# Designing a minibinder for an acyl-CoA thioester hydrolase

The target is an acyl-CoA thioester hydrolase from Gammaproteobacteria.

Target sequence: MQNPIHQYDFRVYYEDTDAGGIVYYANYLKFLERARTEWLRSFGIEQHGLLEQNIGFVVKRVEMDYIAAAKFDDVLHVNTQIIELKRASMLFKQQIINSNNISLVSAQIRVACVDLKKMKPIAIPAFILGEISSVI

Starting binder sequence: HEEPARARARLREFFEEFAEAVRAARARPGRFRQRIDIVLHDDHVEIDVEIRDPGSDDPADVVFFSIRLDREEFLAFLAELQ

Computed backbone of the complex, before any changes:
Amino acid sequence: MQNPIHQYDFRVYYEDTDAGGIVYYANYLKFLERARTEWLRSFGIEQHGLLEQNIGFVVKRVEMDYIAAAKFDDVLHVNTQIIELKRASMLFKQQIINSNNISLVSAQIRVACVDLKKMKPIAIPAFILGEISSVI
Amino acid sequence: HEEPARARARLREFFEEFAEAVRAARARPGRFRQRIDIVLHDDHVEIDVEIRDPGSDDPADVVFFSIRLDREEFLAFLAELQ
């Protein structure tokens, strides 16, 4: 049984691309991060409120396959699925697909919940863990 | 957003190495895989980056680099990513 897949859609603008109209590779990490932010928001969880409490979700590990390039004016679909929920971390499977249903990027990303003041992993707050557990 | 001059210099070095590794991978035909590990220690943070062709077994085809950041440098790094 698969966990729900969240979709975040956006258009590639010129500022995202090099002179040839090809998306800079570093921007794919930003697209994936935005999708995870919107995934959290879909549970009513706002990261800015967590940051005020010195709680952040910090990337611990990225494994990303670059399959094909995205181009200026493409509409991209970023799919986000949680595939592992631990007490202090989450493992995401994310994919970027263009409007022709061609896979461009495939990634697995582990984020850890961190006390940003102490710079140490901490348990995911219970209210967040409860929201996520209720739908997976 | 304010960073010490040392933190900015080390971040610039890291981003330049990262950008060069991505450019090298982009020049190769086909797919490539990127792995990033961020390891928290008591008094520093290590960031390890590996870029490889998943279809190649040749160790010479693997680009690996790492940077060591103190706590303030890492916080500045996190702010740069957001």
């Amino acid at each position: 049984m698969q966990n729900p897949i969240h979709q975040y859609d956006f258009r590639v603008y010129y500022e995202d691309t090099d002179a040839g109209g090809i998306v800079y590779y570093a921007n794919y990490l930003k697209f994936l991060e935005r999708a995870r932010t919107e995934w959290l928001r879909s549970f009513g969880i706002e990261q800015h409120g967590l940051l005020e409490q010195n709680i952040g979700f910090v990337v611990k590990r990225v494994e990303m396959d670059y399959i094909a390039a995205a181009k200026f004016d493409d509409v991209l679909h970023v799919n986000t699925q949680i595939i592992e929920l631990k007490r202090a971390s989450m493992l995401f499977k994310q994919q970027i697909i263009n409007s022709n249903n061609i896979s461009l990027v495939s990634a697995q990303i582990r984020v850890a919940c961190v006390d940003l003041k102490k710079m140490k992993p901490i348990a995911i707050p219970a209210f967040i863990l409860g929201e996520i557990s209720s739908v997976i | 957003h304010e960073e010490p001059a040392r933190a900015r210099a080390r971040l610039r070095e890291f981003f330049e190495e990262f950008a060069e590794a991505v450019r090298a991978a982009r020049a190769r035909p086909g797919r490539f895989r990127q792995r990033i590990d961020i390891v928290l220690h008591d008094d520093h943070v290590e960031i390890d980056v590996e870029i490889r062709d998943p279809g190649s077994d040749d160790p010479a085809d693997v680009v690996f680099f790492s940077i060591r950041l103190d706590r303030e440098e890492f916080l500045a790094f996190l702010a740069e990513l957001q």

All structures and binding outcomes here are computed predictions, with no experiments behind them.

## The paired strand and its neighbours

Q: Does predicted binding go down after the binder changes Phe32Ile + Arg35Tyr + Val39Asp?

A: No, it rises greatly, and this design becomes the parent sequence. All three positions lie on the binder's first strand, which pairs with a target strand. Ile32 keeps its backbone hydrogen bond and contact with target Tyr66 but leaves target Tyr25. Tyr35 rests against target Glu63, giving up a salt bridge there while removing a positive charge near target Arg61. Asp39 adds a salt bridge to target Lys60. Better charge matching may contribute, though this design cannot separate the effects.

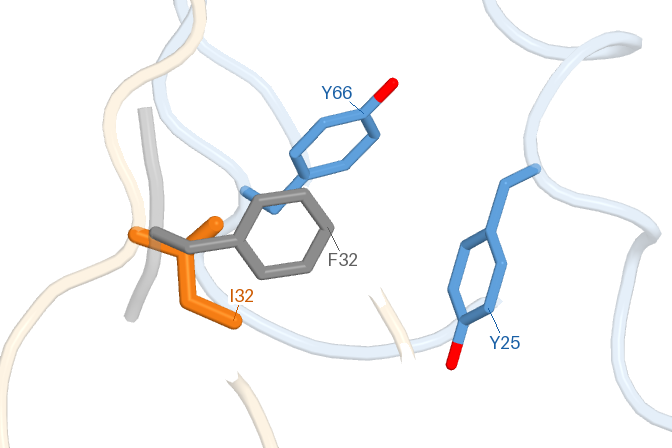
Phe32Ile is shown with the old side chain in gray, the new in orange, and target Tyr25 and Tyr66 in blue. Dashes in these pictures mark polar contacts in a single prediction; some don't hold up in repeat predictions, and the text doesn't count them.

Q: Does Arg33Lys + Arg71Pro weaken or strengthen the modelled association?

A: It weakens it sharply, so the parent sequence stays. On the binder's strand, Lys33 still touches target Asp65 but loses the salt bridge. In its second helix, Pro71 meets target Met119 as arginine did. Proline may strain that helix, but either change could be responsible.

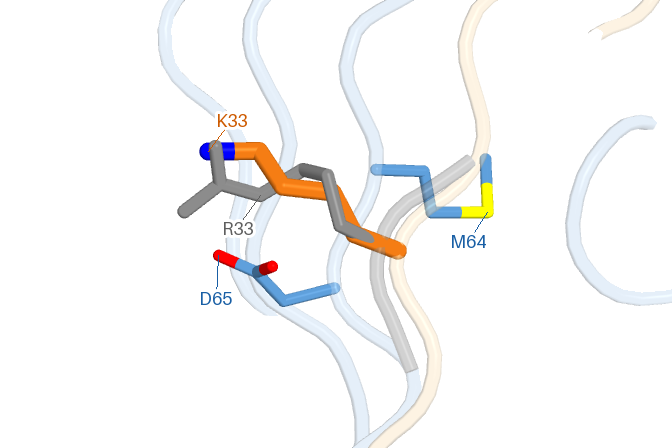
Arg33Lys is shown with target Met64 and Asp65.

## The helices and the C-terminus

Q: How does Arg23Glu + Leu81Val affect predicted affinity?

A: It probably leaves it about the same, and neither change is kept. Binder position 23, in the first helix, makes no lasting target contact with either charge. In the second helix, Leu81 only grazes target Lys30 and Glu33, and valine grazes these and target Leu29. Little seems to be at stake in such light contacts.

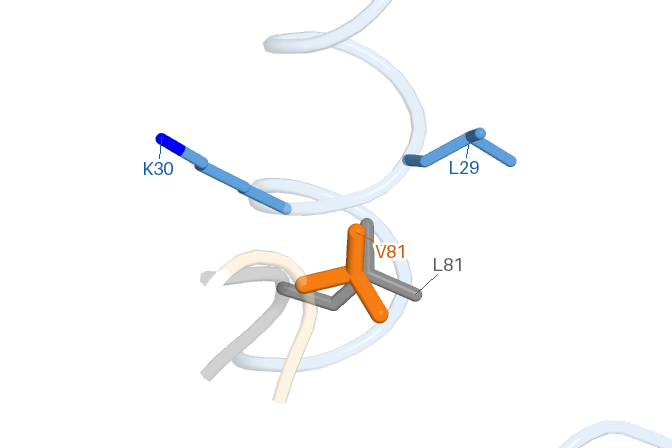
Leu81Val is shown with target Leu29 and Lys30.

Q: Could you tell me whether Phe74Gly improves computed affinity?

A: No, it drops, and Phe74 stays. Its ring reaches from the binder's second helix to target Val58 and Met119, and glycine loses that hold. New contacts from binder Phe18 to target Ala26 and binder Leu75 to target Met119 apparently cannot replace the missing hydrophobic bulk.

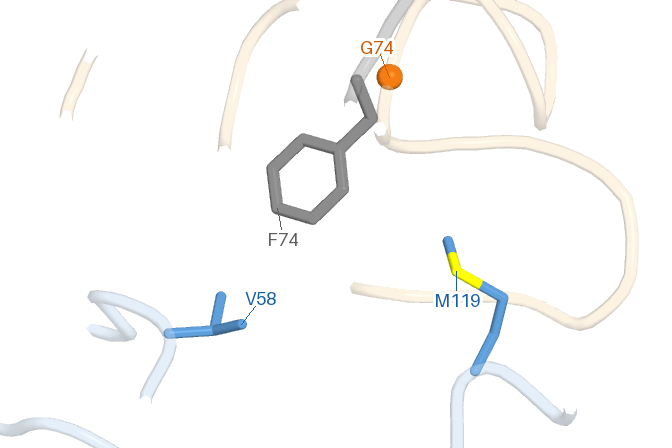
Phe74Gly is shown with target Val58 and Met119.

Q: After Gln82Arg, is binding expected to fall?

A: No, it is expected to rise, and Arg82 joins the parent sequence. The binder's last residue lies against target Glu33 before and after. A positive charge plausibly suits this acidic neighbour, although no salt bridge appears.

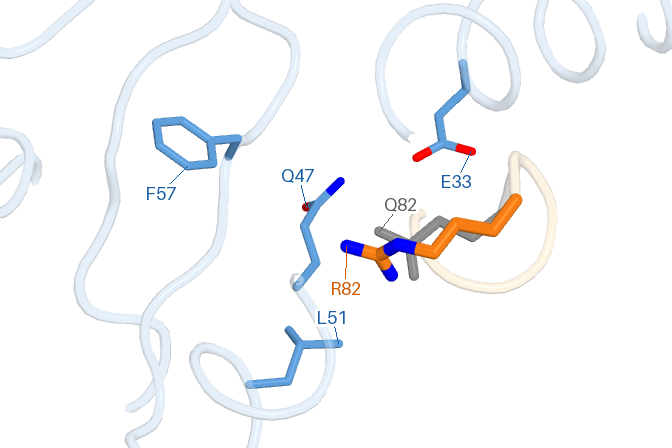
Gln82Arg is shown with target Glu33, Gln47, Leu51 and Phe57.

## The strand's hydrophobic face

Q: Does Ile38Val loosen or tighten the predicted association?

A: It does neither, so Ile38 remains. Valine preserves the binder's contacts with target Val59 and Lys60, including backbone hydrogen bonding to the latter. A slightly smaller branched side chain appears sufficient here.

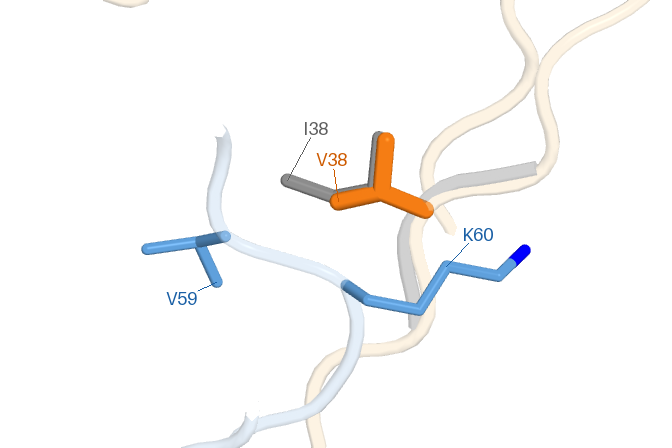
Ile38Val is shown with target Val59 and Lys60.

Q: What does Ile32Phe do to modelled affinity?

A: It probably lowers it, and the parent sequence keeps Ile32. Both residues touch target Tyr66 and hydrogen-bond to its backbone, and binder Arg31 even gains contact with target Ile67. This reversal isolates a preference for isoleucine over phenylalanine that the contacts do not explain.

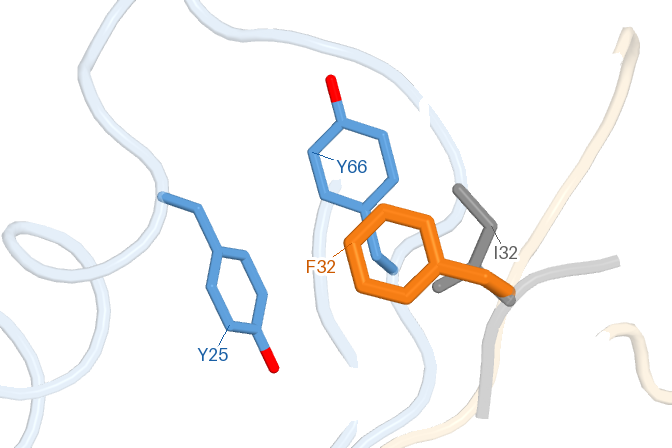
Ile32Phe is shown with target Tyr25 and Tyr66.

## Where the helices meet the target

Q: Would Arg71Ile improve predicted affinity?

A: No, it drops steeply, and Arg71 stays. In the current parent sequence, this arginine hydrogen-bonds to the backbone of target loop residues Leu116 and Lys117. Isoleucine keeps the contact with target Met119, but its side chain cannot donate hydrogen bonds, which likely explains part of the loss. Binder Leu75 also parts from target Leu116.

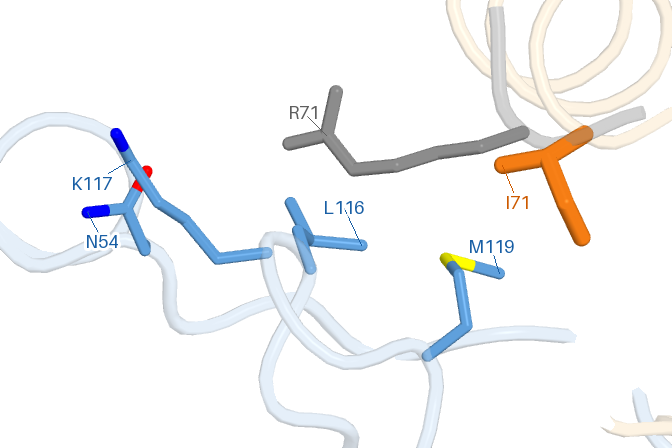
Arg71Ile is shown with target Leu116, Lys117 and Met119.

Q: Does computed binding decline after Ala19Asp + Leu78Met?

A: No, it improves, and both changes are carried forward. Where alanine had no stable contact, Asp19 in the binder's first helix meets target Tyr24 and hydrogen-bonds to the backbone of target Tyr25. Met78, in the second helix, takes over leucine's contact with target Val58. Binder Arg82 gains a backbone hydrogen bond to target Arg34, while binder Arg71 and Leu75 lose their links to target Lys117 and Leu116, respectively. The new carboxylate is a plausible contributor, but it is not tested alone.

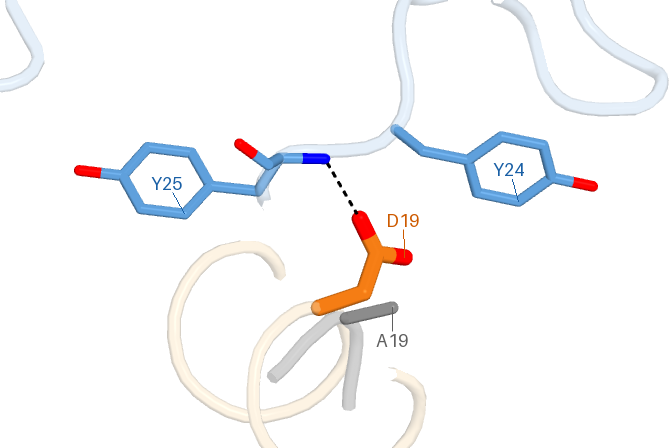
Ala19Asp is shown with target Tyr24 and Tyr25.

Q: Does Val22Ala weaken or strengthen the predicted association?

A: It weakens it greatly, so Val22 stays. From the binder's first helix, valine touches both target Tyr25 and Tyr66, whereas alanine reaches only the former. Binder Ile32 picks up contact with target Tyr25, and binder Arg82 loses its bond to target Arg34. The smaller side chain probably leaves a gap beside the aromatic rings.

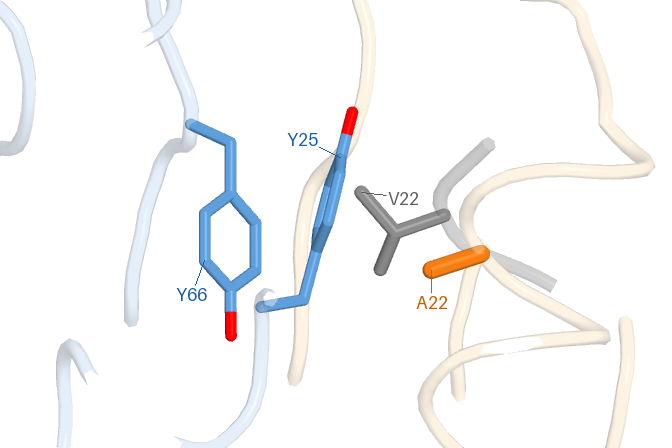
Val22Ala is shown with target Tyr25 and Tyr66.

## The strand and the target's tyrosines

Q: How does Arg33Lys + Ile38Leu alter expected affinity?

A: It probably lowers it a great deal, and neither change is kept. Binder Lys33 retains the salt bridge to target Asp65 but fits less closely against it. Leu38 keeps isoleucine's contacts with target Val59 and Lys60. Elsewhere, binder Leu40 and Leu81 lose touch with target Met119 and Leu29, respectively, suggesting a shift in fit that either change could cause.

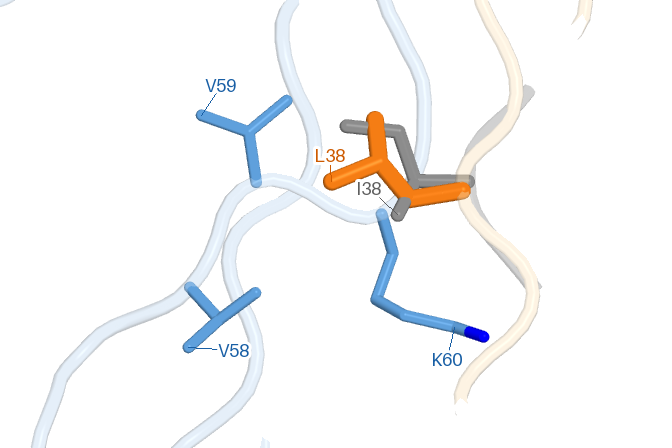
Ile38Leu is shown with target Val58, Val59 and Lys60.

Q: Can you say whether Phe18Tyr + Gln34Met improves modelled affinity?

A: Yes, it improves, giving a new parent sequence. Tyr18, in the binder's first helix, keeps the ring contacts with target Tyr25, Ala26 and Leu29, and now also touches and hydrogen-bonds to target Tyr66. Met34 preserves strand pairing with target Met64 and lays its nonpolar side chain against that same tyrosine. Enclosing the ring more fully may explain the joint gain.

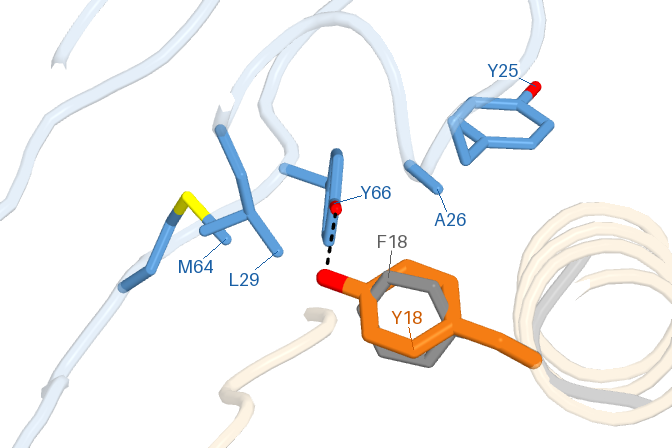
Phe18Tyr is shown with target Tyr25, Ala26, Leu29 and Tyr66.

Q: Does predicted binding fall with Tyr18Phe + Ile32Val + Ile36Leu?

A: No, it stays roughly level, and the parent sequence is retained. Phe18 loses its contact and hydrogen bond with target Tyr66, and Leu36 leaves target Leu29, though Val32 and Leu36 maintain strand pairing. Binder Arg26 gains contact with target Ala68, binder Met34 meets target Met64, and binder Asp39 forms a salt bridge with target Lys60. These gains may offset the losses, and the hydroxyl at position 18 seems dispensable in this combination.

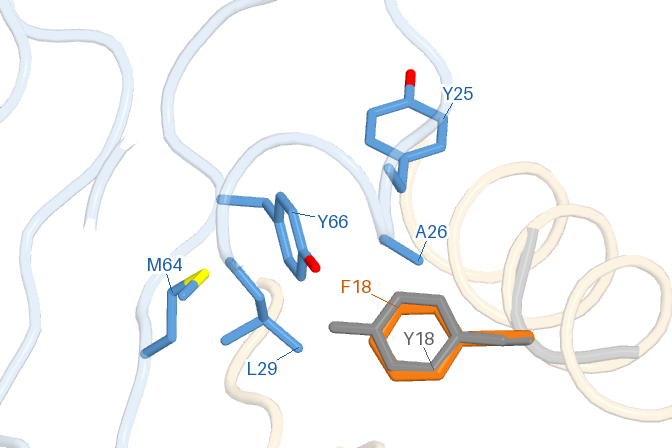
Tyr18Phe is shown with target Tyr25, Ala26, Leu29 and Tyr66.

## The second helix and the strand's charged face

Q: Does Arg71Ala + Phe74Ile make the computed association weaker or stronger?

A: Weaker, so both changes are dropped. Ala71 gives up the hydrogen bond to target Leu116 and the contact with target Met119. Ile74 still reaches that methionine but misses target Val58, and binder Leu81 leaves target Leu29. The second helix seems less well seated, though the cost cannot be divided between the changes.

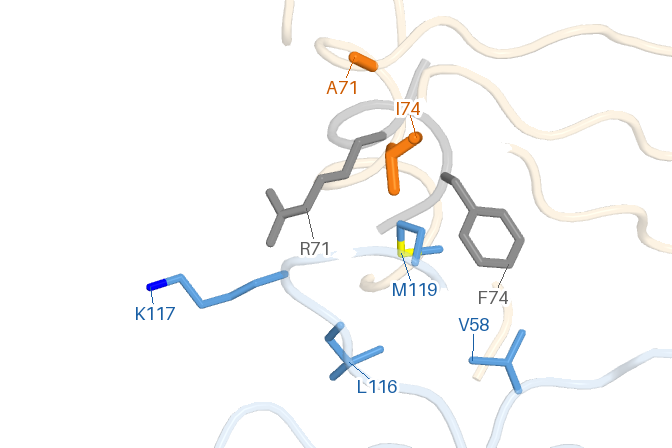
Arg71Ala + Phe74Ile is shown with target Val58, Leu116, Lys117 and Met119.

Q: What effect does Asp37Phe have on predicted affinity?

A: Probably little or none, and Asp37 stays. This binder strand position trades a salt bridge with target Arg61 for a ring lying against it. New salt bridges from binder Asp39 to target Arg61 and binder Arg33 to target Glu63 may compensate.

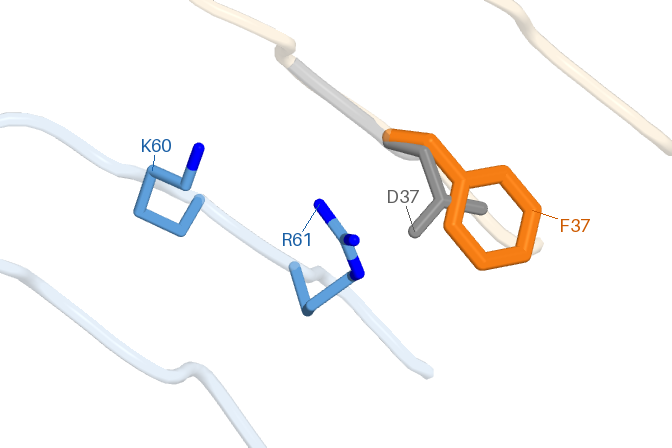
Asp37Phe is shown with target Lys60 and Arg61.

Q: Is Arg33Tyr + Phe74Tyr expected to improve affinity?

A: No, predicted affinity drops, and the parent sequence stands. Binder Tyr33 gives up the salt bridge with target Asp65 and instead touches and hydrogen-bonds to target Glu63. Tyr74 still meets target Val58 and Met119. The lost charge pair, a hydroxyl near a nonpolar patch, or both may account for the decline.

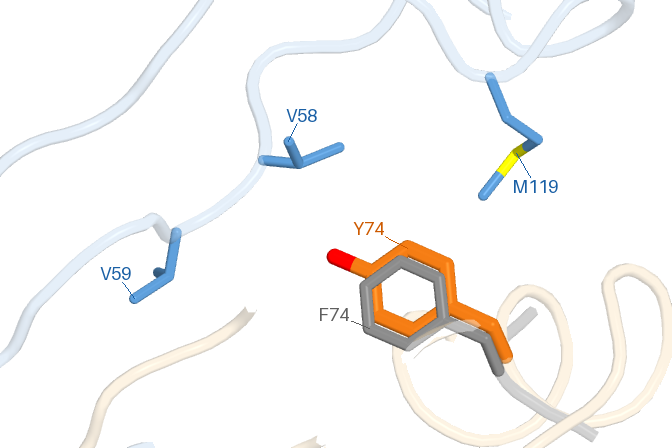
Phe74Tyr is shown with target Val58, Val59 and Met119.

## The whole interface

The best design carries Phe18Tyr + Ala19Asp + Phe32Ile + Gln34Met + Arg35Tyr + Val39Asp + Leu78Met + Gln82Arg. It is predicted to bind far better than the start, and its interface is modelled with confidence.

Final binder sequence: HEEPARARARLREFFEEYDEAVRAARARPGRIRMYIDIDLHDDHVEIDVEIRDPGSDDPADVVFFSIRLDREEFLAFMAELR

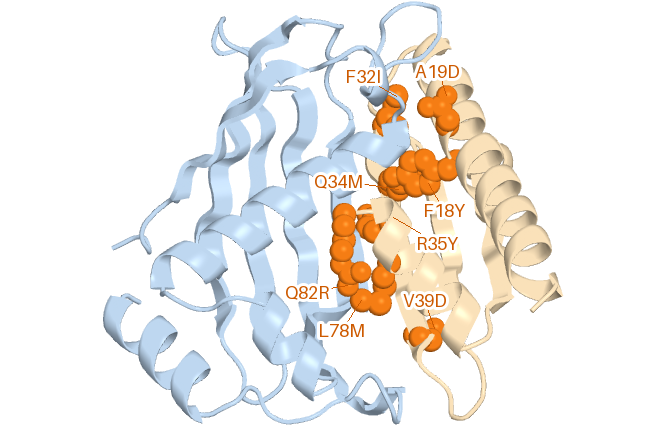
The final complex shows the target in pale blue, the binder in pale orange, and side chains that differ from the start as orange spheres.

The predictions favor a binder strand whose positions 32, 34, 36 and 38 pair with the backbone of target Tyr66, Met64, Val62 and Lys60 and carry nonaromatic, hydrophobic side chains. On the strand's other face, the favored combination has Arg33 beside target Asp65, neutral Tyr35, and Asp39 near target Lys60 and Arg61. Binder position 37 accepts aspartate or phenylalanine, and position 38 isoleucine or valine.

Around target Tyr25 and Tyr66, they favor valine at binder position 22, together with an aromatic ring at 18 and aspartate at 19. Along the second helix, they favor Arg71 for hydrogen bonding to the target loop, and hydrophobic Phe74 and Met78 over target Val58, followed by Arg82 near target Glu33.

They argue against phenylalanine at binder position 32, alanine at 22, glycine at 74 and isoleucine at 71. Every design that replaces binder Arg71 or Arg33 fares worse, although Arg33 is never changed alone, so its importance is less certain.